Mutating a minibinder against a DUF306 protein

The target is a DUF306 domain-containing protein from Micrococcales.

Target sequence: MVTRGRPDPRPGVRAPWQDRRMDEVVGGTWRFTEVAGVPVGEGPERAHPALTFSGDGQVYGTGGVNRLRGTWSFDRGTGTLSFGPVAATKMAGTPEHTARERAVLDLLTHPVRAARDGDALVLTDGEGRVSRLLPAPAEDSV

Starting binder sequence: MSEEDELILDLKELILKDFGKEFLKKFYEKAKEKLEEAEKKGLYDENLGAVKVKLEDGEEYEWQDVSYKELKRFIELVEEELKKA

Predicted complex (target, then binder):
Amino acid sequence: MVTRGRPDPRPGVRAPWQDRRMDEVVGGTWRFTEVAGVPVGEGPERAHPALTFSGDGQVYGTGGVNRLRGTWSFDRGTGTLSFGPVAATKMAGTPEHTARERAVLDLLTHPVRAARDGDALVLTDGEGRVSRLLPAPAEDSV
Amino acid sequence: MSEEDELILDLKELILKDFGKEFLKKFYEKAKEKLEEAEKKGLYDENLGAVKVKLEDGEEYEWQDVSYKELKRFIELVEEELKKA
């Protein structure tokens, strides 16, 4: 006989601590709509740059051609998002996709100011160039 | 384990997952040609340039700045993958 039948753990519902609320500005999975002032145009989904900032301090994703991985940290007092060394596979694609990925990689080489604008994550580099990201759908882990 | 070894595995998995087994085979064939040429010429410690392959929709991809060691590792990983068929 189950004496606690109703309040057993609710499958599929995340506990509040799993929402990563302490890292509401940067954490999560994001798709770029603009990279360093240049809008991301139409194209194959695999060529769309996207990054995941995980709660364990890993950043990973794609610049549109290659797989990227590295580390990140966020200083809530200054709004500064910083990166460790970023590793990437060494593919080149079309000139357009390659140039856009190069801009993503360059963005990840220096600290940036990170802030929210509605649902968007806005990154501003030291030269004032703006990158914009929107939340991407969560993907199942495999 | 070296960062480069991990990236070669990432490359194989990227090609397989995003472009499929047929494209992976095309990359593998071009990589073998480049490896064989390097062995014939004794080029074991140099930048060997690029391995180039087109996607079926006409887009061209290349793996840049490959070394002998990277080619050999990539070929090993693809051969292991193809044995699963």
């Amino acid at each position: 006989m189950v004496t606690r039948g109703r309040p057993d753990p609710r499958p599929g519902v995340r506990a509040p601590w799993q929402d990563r609320r302490m890292d509401e500005v940067v954490g999560g999975t994001w798709r770029f709509t603009e990279v360093a002032g240049v809008p991301v145009g139409e194209g194959p989904e695999r060529a769309h740059p996207a990054l995941t900032f995980s709660g364990d301090g890993q950043v990973y994703g794609t610049g549109g051609v290659n797989r990227l991985r590295g580390t990140w940290s966020f200083d809530r007092g200054t709004g500064t998002l910083s990166f460790g060394p970023v590793a990437a596979t060494k593919m080149a694609g079309t000139p357009e996709h390659t140039a856009r990925e190069r801009a993503v990689l360059d963005l990840l080489t220096h600290p940036v100011r990170a802030a929210r604008d509605g649902d968007a994550l806005v990154l501003t580099d030291g030269e004032g160039r703006v990158s914009r990201l929107l939340p991407a759908p969560a993907e199942d882990s495999v | 384990m070296s960062e480069e070894d991990e990236l070669i595995l990432d490359l194989k998995e990227l090609i397989l997952k995003d472009f499929g087994k047929e494209f992976l085979k095309k990359f593998y064939e071009k990589a073998k040609e480049k490896l064989e040429e390097a062995e014939k010429k004794g080029l074991y410690d140099e930048n060997l340039g690029a391995v180039k392959v087109k996607l079926e929709d006409g887009e061209e991809y290349e793996w840049q700045d490959v070394s002998y060691k990277e080619l050999k590792r990539f070929i090993e990983l693809v051969e292991e993958e193809l044995k699963k068929a």

All structures and binding effects described here come from computation rather than experiment.

Problem: Binder L11, in the first helix, rests against target T89 and M91. What does L11→A do?

Solution: Predicted binding is much weaker, with no reliable bound arrangement. Alanine is probably too short to cover these residues. The starting design remains the parent sequence, the best so far and the basis for the next variant.

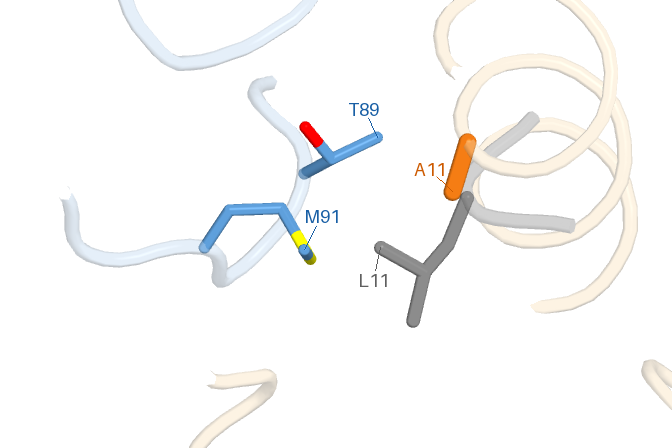
L11→A near target T89 and M91, with the old side chain gray, the new one orange and target residues blue. Throughout, dashed lines are the polar contacts of just the one model drawn; only those that persist from model to model count as bonds in the text.

Problem: Binder W63, in the second strand, lies against target K90 and M91. How does W63→F fare?

Solution: The mutation is predicted to be damaging and is dropped. The binder sits differently, with F63 against target P85 and A87, suggesting that the larger ring helps fix its placement.

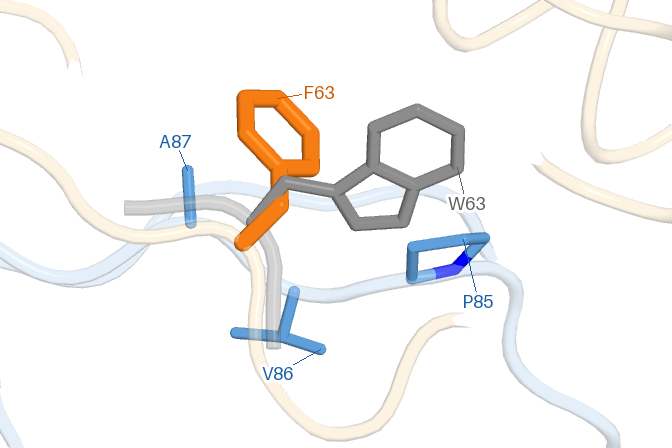
W63→F near target P85, V86 and A87, with the old binder laid onto the new pose.

Problem: In the first helix, binder L14 only grazes target V65, N66, R67, T89 and M91. What follows from L14→V?

Solution: Predicted binding is far weaker, so the parent sequence stands. No convincing complex forms in the model. Such light contacts explain little, though valine's poor fit to helices may contribute.

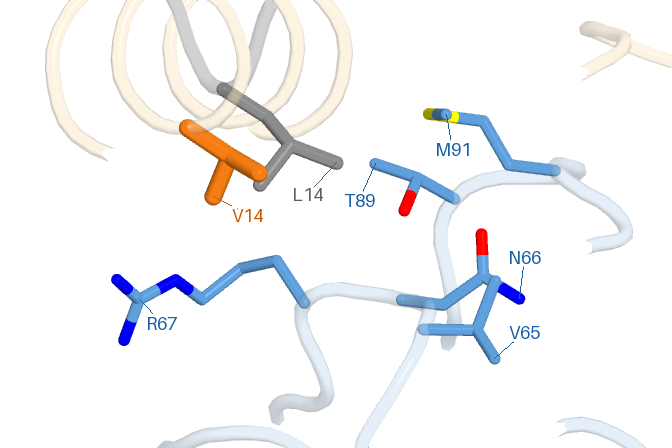
L14→V among target V65, N66, R67, T89 and M91.

Problem: Binder D65, in a loop, hydrogen-bonds through its backbone to target K90. Does D65→Y matter?

Solution: It is predicted to be tolerated, but brings no gain and is not kept. The bond persists, presumably because it needs no particular side chain.

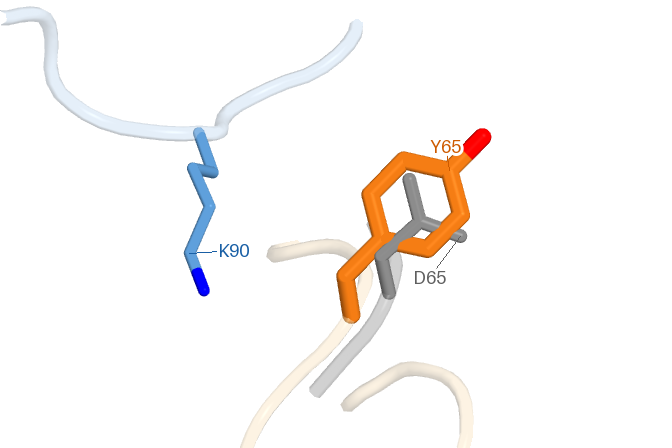
D65→Y beside target K90.

Problem: Binder L14 still brushes the target patch around R67. What about L14→S?

Solution: Predicted binding is stronger, and S14 enters the parent sequence. Serine touches target R67, while binder E6 gains contact with target R69, and binder L7 with target R67 and L68. A small polar residue may let the helix settle closer.

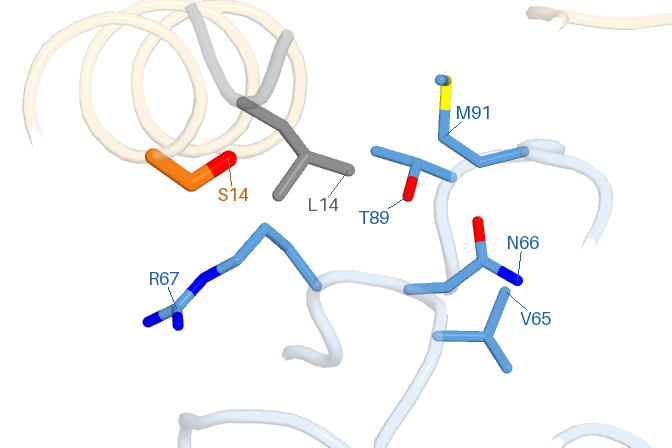
L14→S among target V65, N66, R67, T89 and M91.

Problem: W63→L puts an aliphatic side chain where the binder's tryptophan meets target K90 and M91. What happens?

Solution: This is predicted to be severely damaging, and W63 stays. The binder's placement becomes uncertain. Leucine, like phenylalanine, probably cannot replace the broad indole surface against these long side chains.

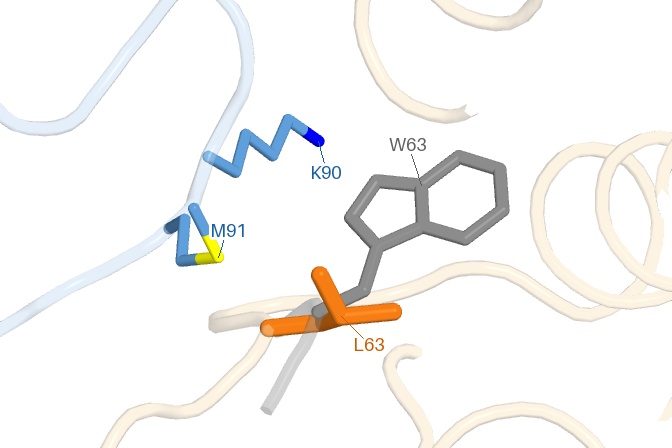
W63→L beside target K90 and M91.

Problem: Binder Q64, in the second strand, shares a backbone hydrogen bond with target K90 and touches target A92. What does Q64→V change?

Solution: Predicted binding is about the same, and Q64 is retained. Valine keeps the bond and leans on target K90 instead. It suits strands, and backbone pairing seems to be the main job here.

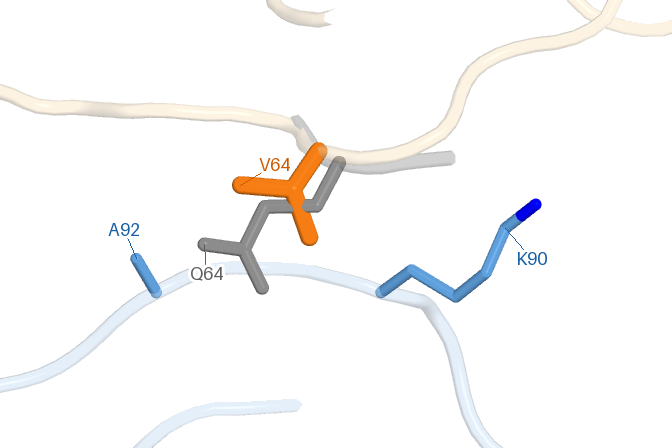
Q64→V beside target K90 and A92.

Problem: Binder D10, in the first helix, touches target R67 and forms a salt bridge with target R69. How does D10→E, one carbon longer, compare?

Solution: The variant is predicted to bind much more weakly and is discarded. E10 keeps both interactions, but packing is lost between binder E6 and target R69, and between binder L7 and target R67 and L68. Binder E59 and Y61 now reach target T94 and G93, respectively. The extra length may tilt the helix away.

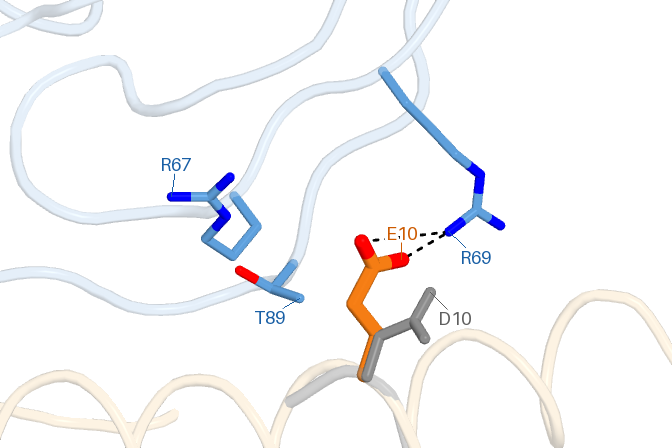
D10→E near target R67, R69 and T89, with the old binder laid onto the new pose.

Problem: Binder E6, a helical turn earlier, lies along target R69 and pairs with its charge. What is the effect of E6→D?

Solution: Weaker binding is predicted, so E6 stays. Aspartate makes no lasting target contact, and binder E13 loses target V142. The charge is unchanged, but the side chain apparently falls short.

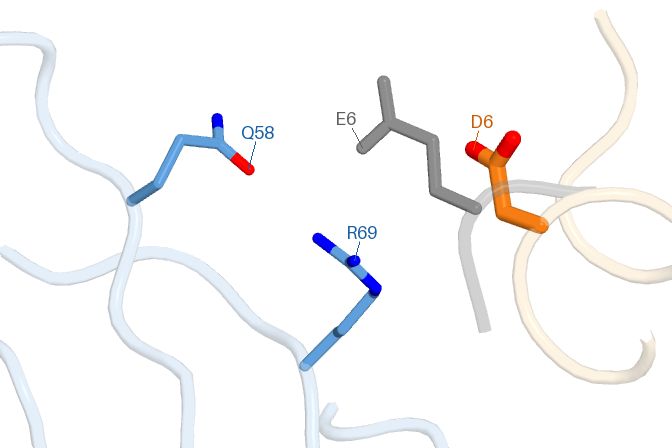
E6→D beside target Q58 and R69.

Problem: What if E6→Y replaces the same binder glutamate, the partner of target R69, with a neutral ring?

Solution: Predicted binding hardly changes, and the parent sequence stands. Tyrosine still lies against target R69, although binder L11 loses target T89 and binder E13 loses target V142. Packing on the arginine may compensate for the missing salt bridge.

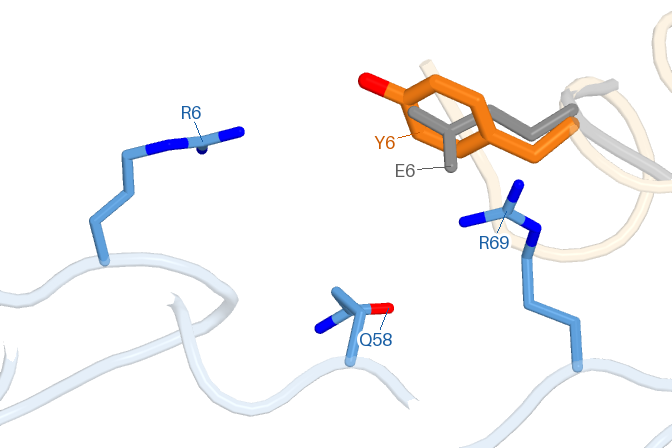
E6→Y near target R6, Q58 and R69.

Problem: Binder D10 engages target R67 and R69. How does D10→P turn out?

Solution: It is predicted to be highly damaging and is rejected. No dependable pose emerges. Proline removes the charge and cannot donate a backbone hydrogen bond, so it probably disturbs the helix too.

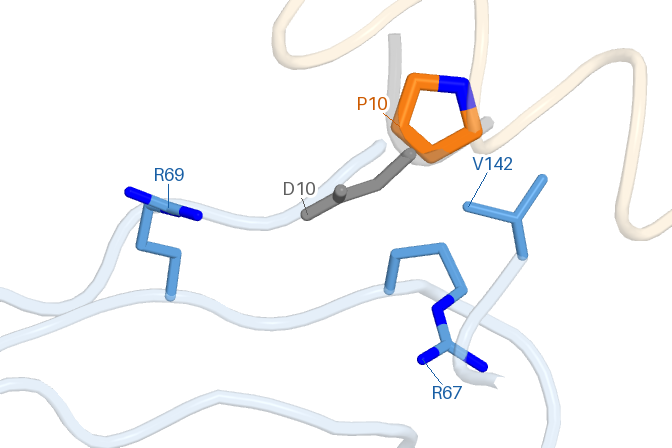
D10→P near target R67, R69 and V142.

Problem: E6→V swaps the binder acid facing target R69 for a small hydrophobic residue. What results?

Solution: The mutation is predicted to be tolerated, without being adopted. Valine maintains contact with target R69, which may suffice, even though binder L7 loses target R67 and L68, and binder D65 stops packing against target K90.

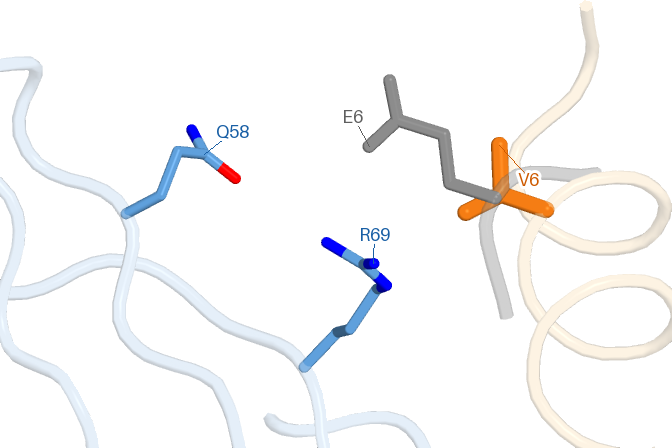
E6→V beside target Q58 and R69.

Problem: Binder L7, in the first helix, nestles among target R67, L68, R69, A87, A88 and T89. What does L7→M do?

Solution: Much weaker binding is predicted, and L7 remains. The variant has no well-defined position on the target. Branched leucine plausibly fills this hollow better than flexible methionine.

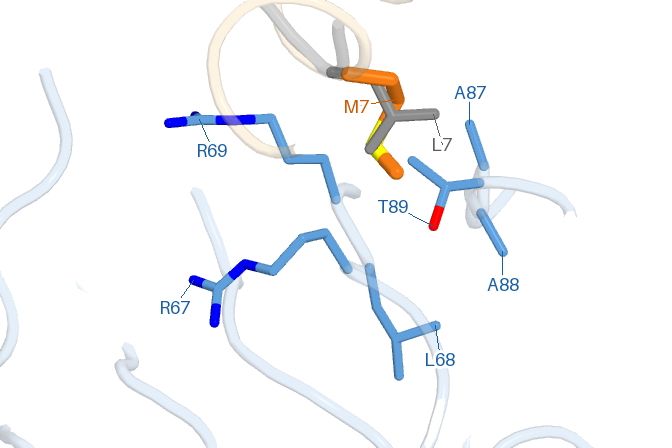
L7→M among target R67, L68, R69, A87, A88 and T89, with the variant laid onto the earlier design's pose.

Problem: Binder I15, also in the first helix, has no consistent contact with the target. Does I15→F make a difference?

Solution: It is predicted to be advantageous, and F15 joins S14 in the parent sequence. The ring reaches target M91, while binder Y61 stops packing there and binder E62 stops packing against target A92. Aromatic rings pair well with methionine, which likely outweighs those losses.

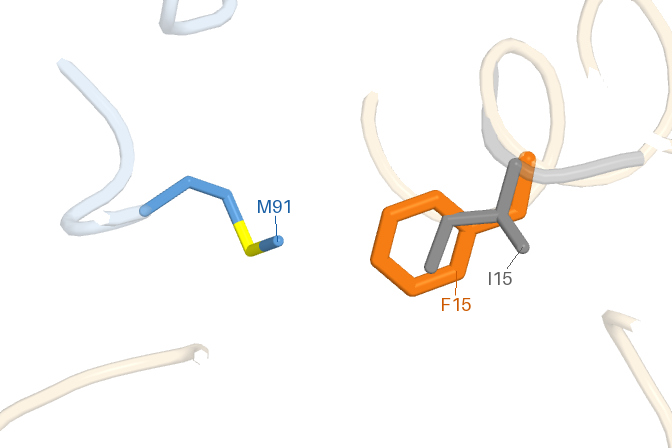
I15→F beside target M91.

Problem: Binder E62, in the second strand, pairs backbone to backbone with target A92. How does E62→A fare?

Solution: Predicted binding is far weaker, so E62 is kept. The hydrogen bond survives. Binder E59 gains target T94 and binder Y61 gains target M91 and G93, but binder E6 and L7 lose packing along target R67 to R69. This resembles the shift with D10→E, though its cause here is unclear.

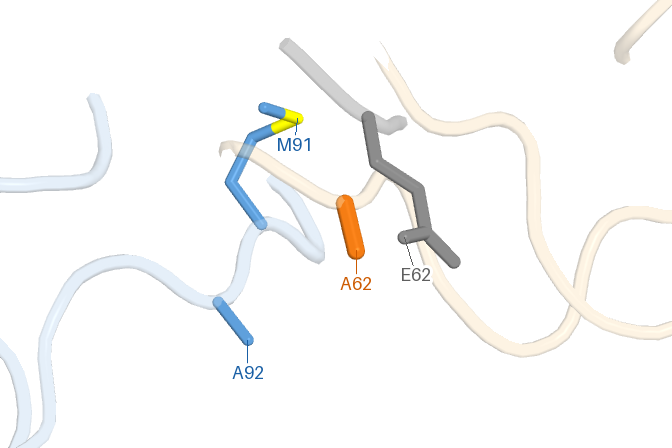
E62→A beside target M91 and A92.

Problem: Binder K25, in the second helix, makes no persistent target contact. What comes of reversing its charge with K25→E?

Solution: The reversal is predicted to be very damaging and is not carried forward. E25 has no stable target partner either, yet binder L7 loses target R67 and L68, and binder L9 loses target V142. No direct contact explains this.

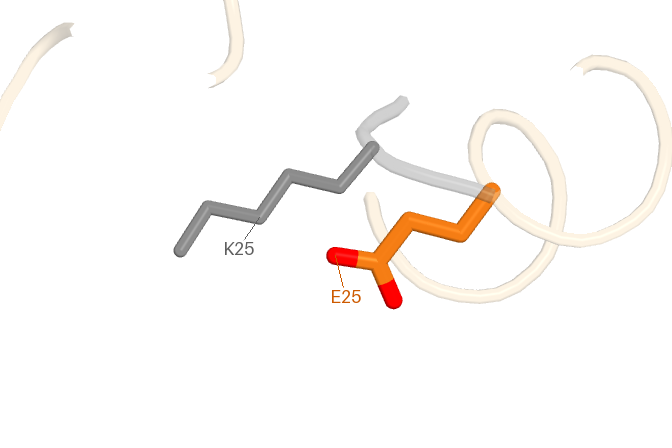
K25→E, with no target residue close enough to be drawn.

Problem: In the current parent sequence, binder E6 still packs and forms a salt bridge with target R69. What about E6→I?

Solution: Predicted binding is essentially unchanged, and E6 stays. Isoleucine touches target R69, while binder L7 loses target L68 and binder L9 loses target V142. Again, contact seems to matter more than charge.

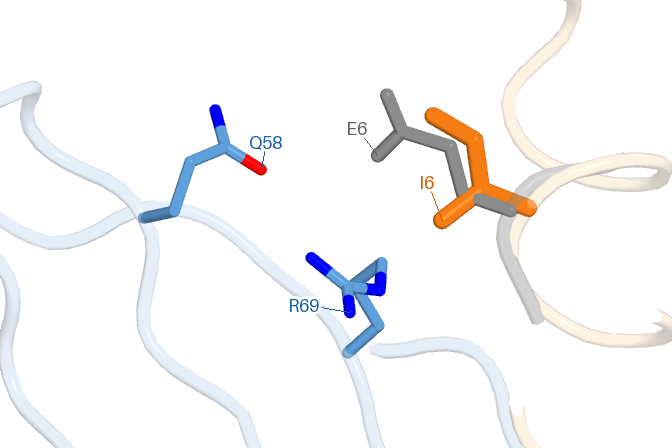
E6→I beside target Q58 and R69.

Problem: Binder S14 now only skims target R67. What happens with S14→W?

Solution: Predicted binding is much weaker, and serine is retained. Tryptophan does lie against target R67, but its bulk may crowd the interface, consistent with serine outperforming leucine and valine.

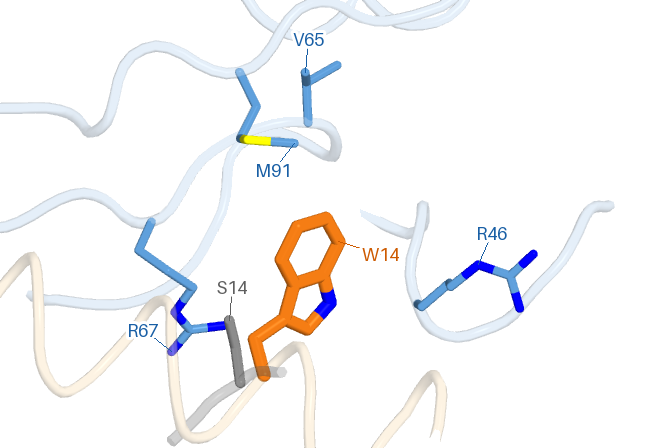
S14→W among target R46, V65, R67 and M91.

The best design carries L14→S and I15→F. Its predicted binding is far stronger than that of the starting design, and its interface is modelled with confidence.

Final binder sequence: MSEEDELILDLKESFLKDFGKEFLKKFYEKAKEKLEEAEKKGLYDENLGAVKVKLEDGEEYEWQDVSYKELKRFIELVEEELKKA

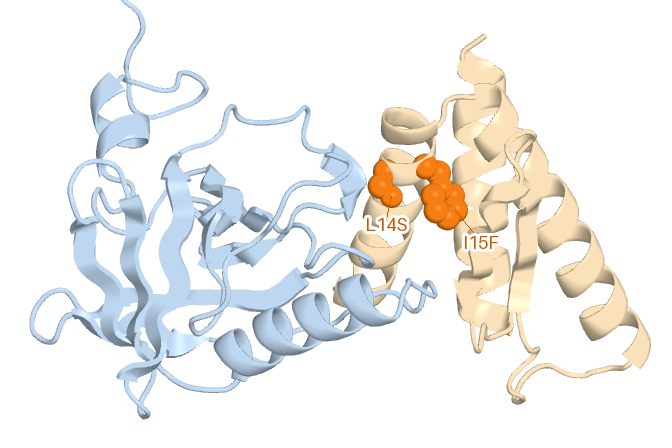
The final complex, with the target pale blue, the binder pale orange and the side chains changed by L14→S and I15→F as orange spheres.

What, then, does this target want? Along the binder's first helix, the predictions favor leucine at 7, between target R67 to R69 and A87 to T89, and leucine at 11, against target T89 and M91. They favor aspartate at binder position 10, facing target R67 and R69, a small polar serine at 14, and phenylalanine at 15 to reach target M91. Binder position 6 accepts glutamate, tyrosine, valine or isoleucine, all of which touch target R69.

In the binder's second strand, they favor W63 against target K90 and M91, flanked by backbone bonds from binder positions 62 and 64 to target A92 and K90. Binder positions 64 and 65 each tolerate the substitution tried. Untested contacts complete the modelled interface, including salt bridges from binder E59 to target R46 and from binder E70 to target K90.

In the binder, the predictions argue against shrinking L11 or W63, and against aspartate at 6, methionine at 7, glutamate or proline at 10, and valine or tryptophan at 14. They also favor keeping E62 and K25, whose side chains appear to matter even without a steady hold on the target.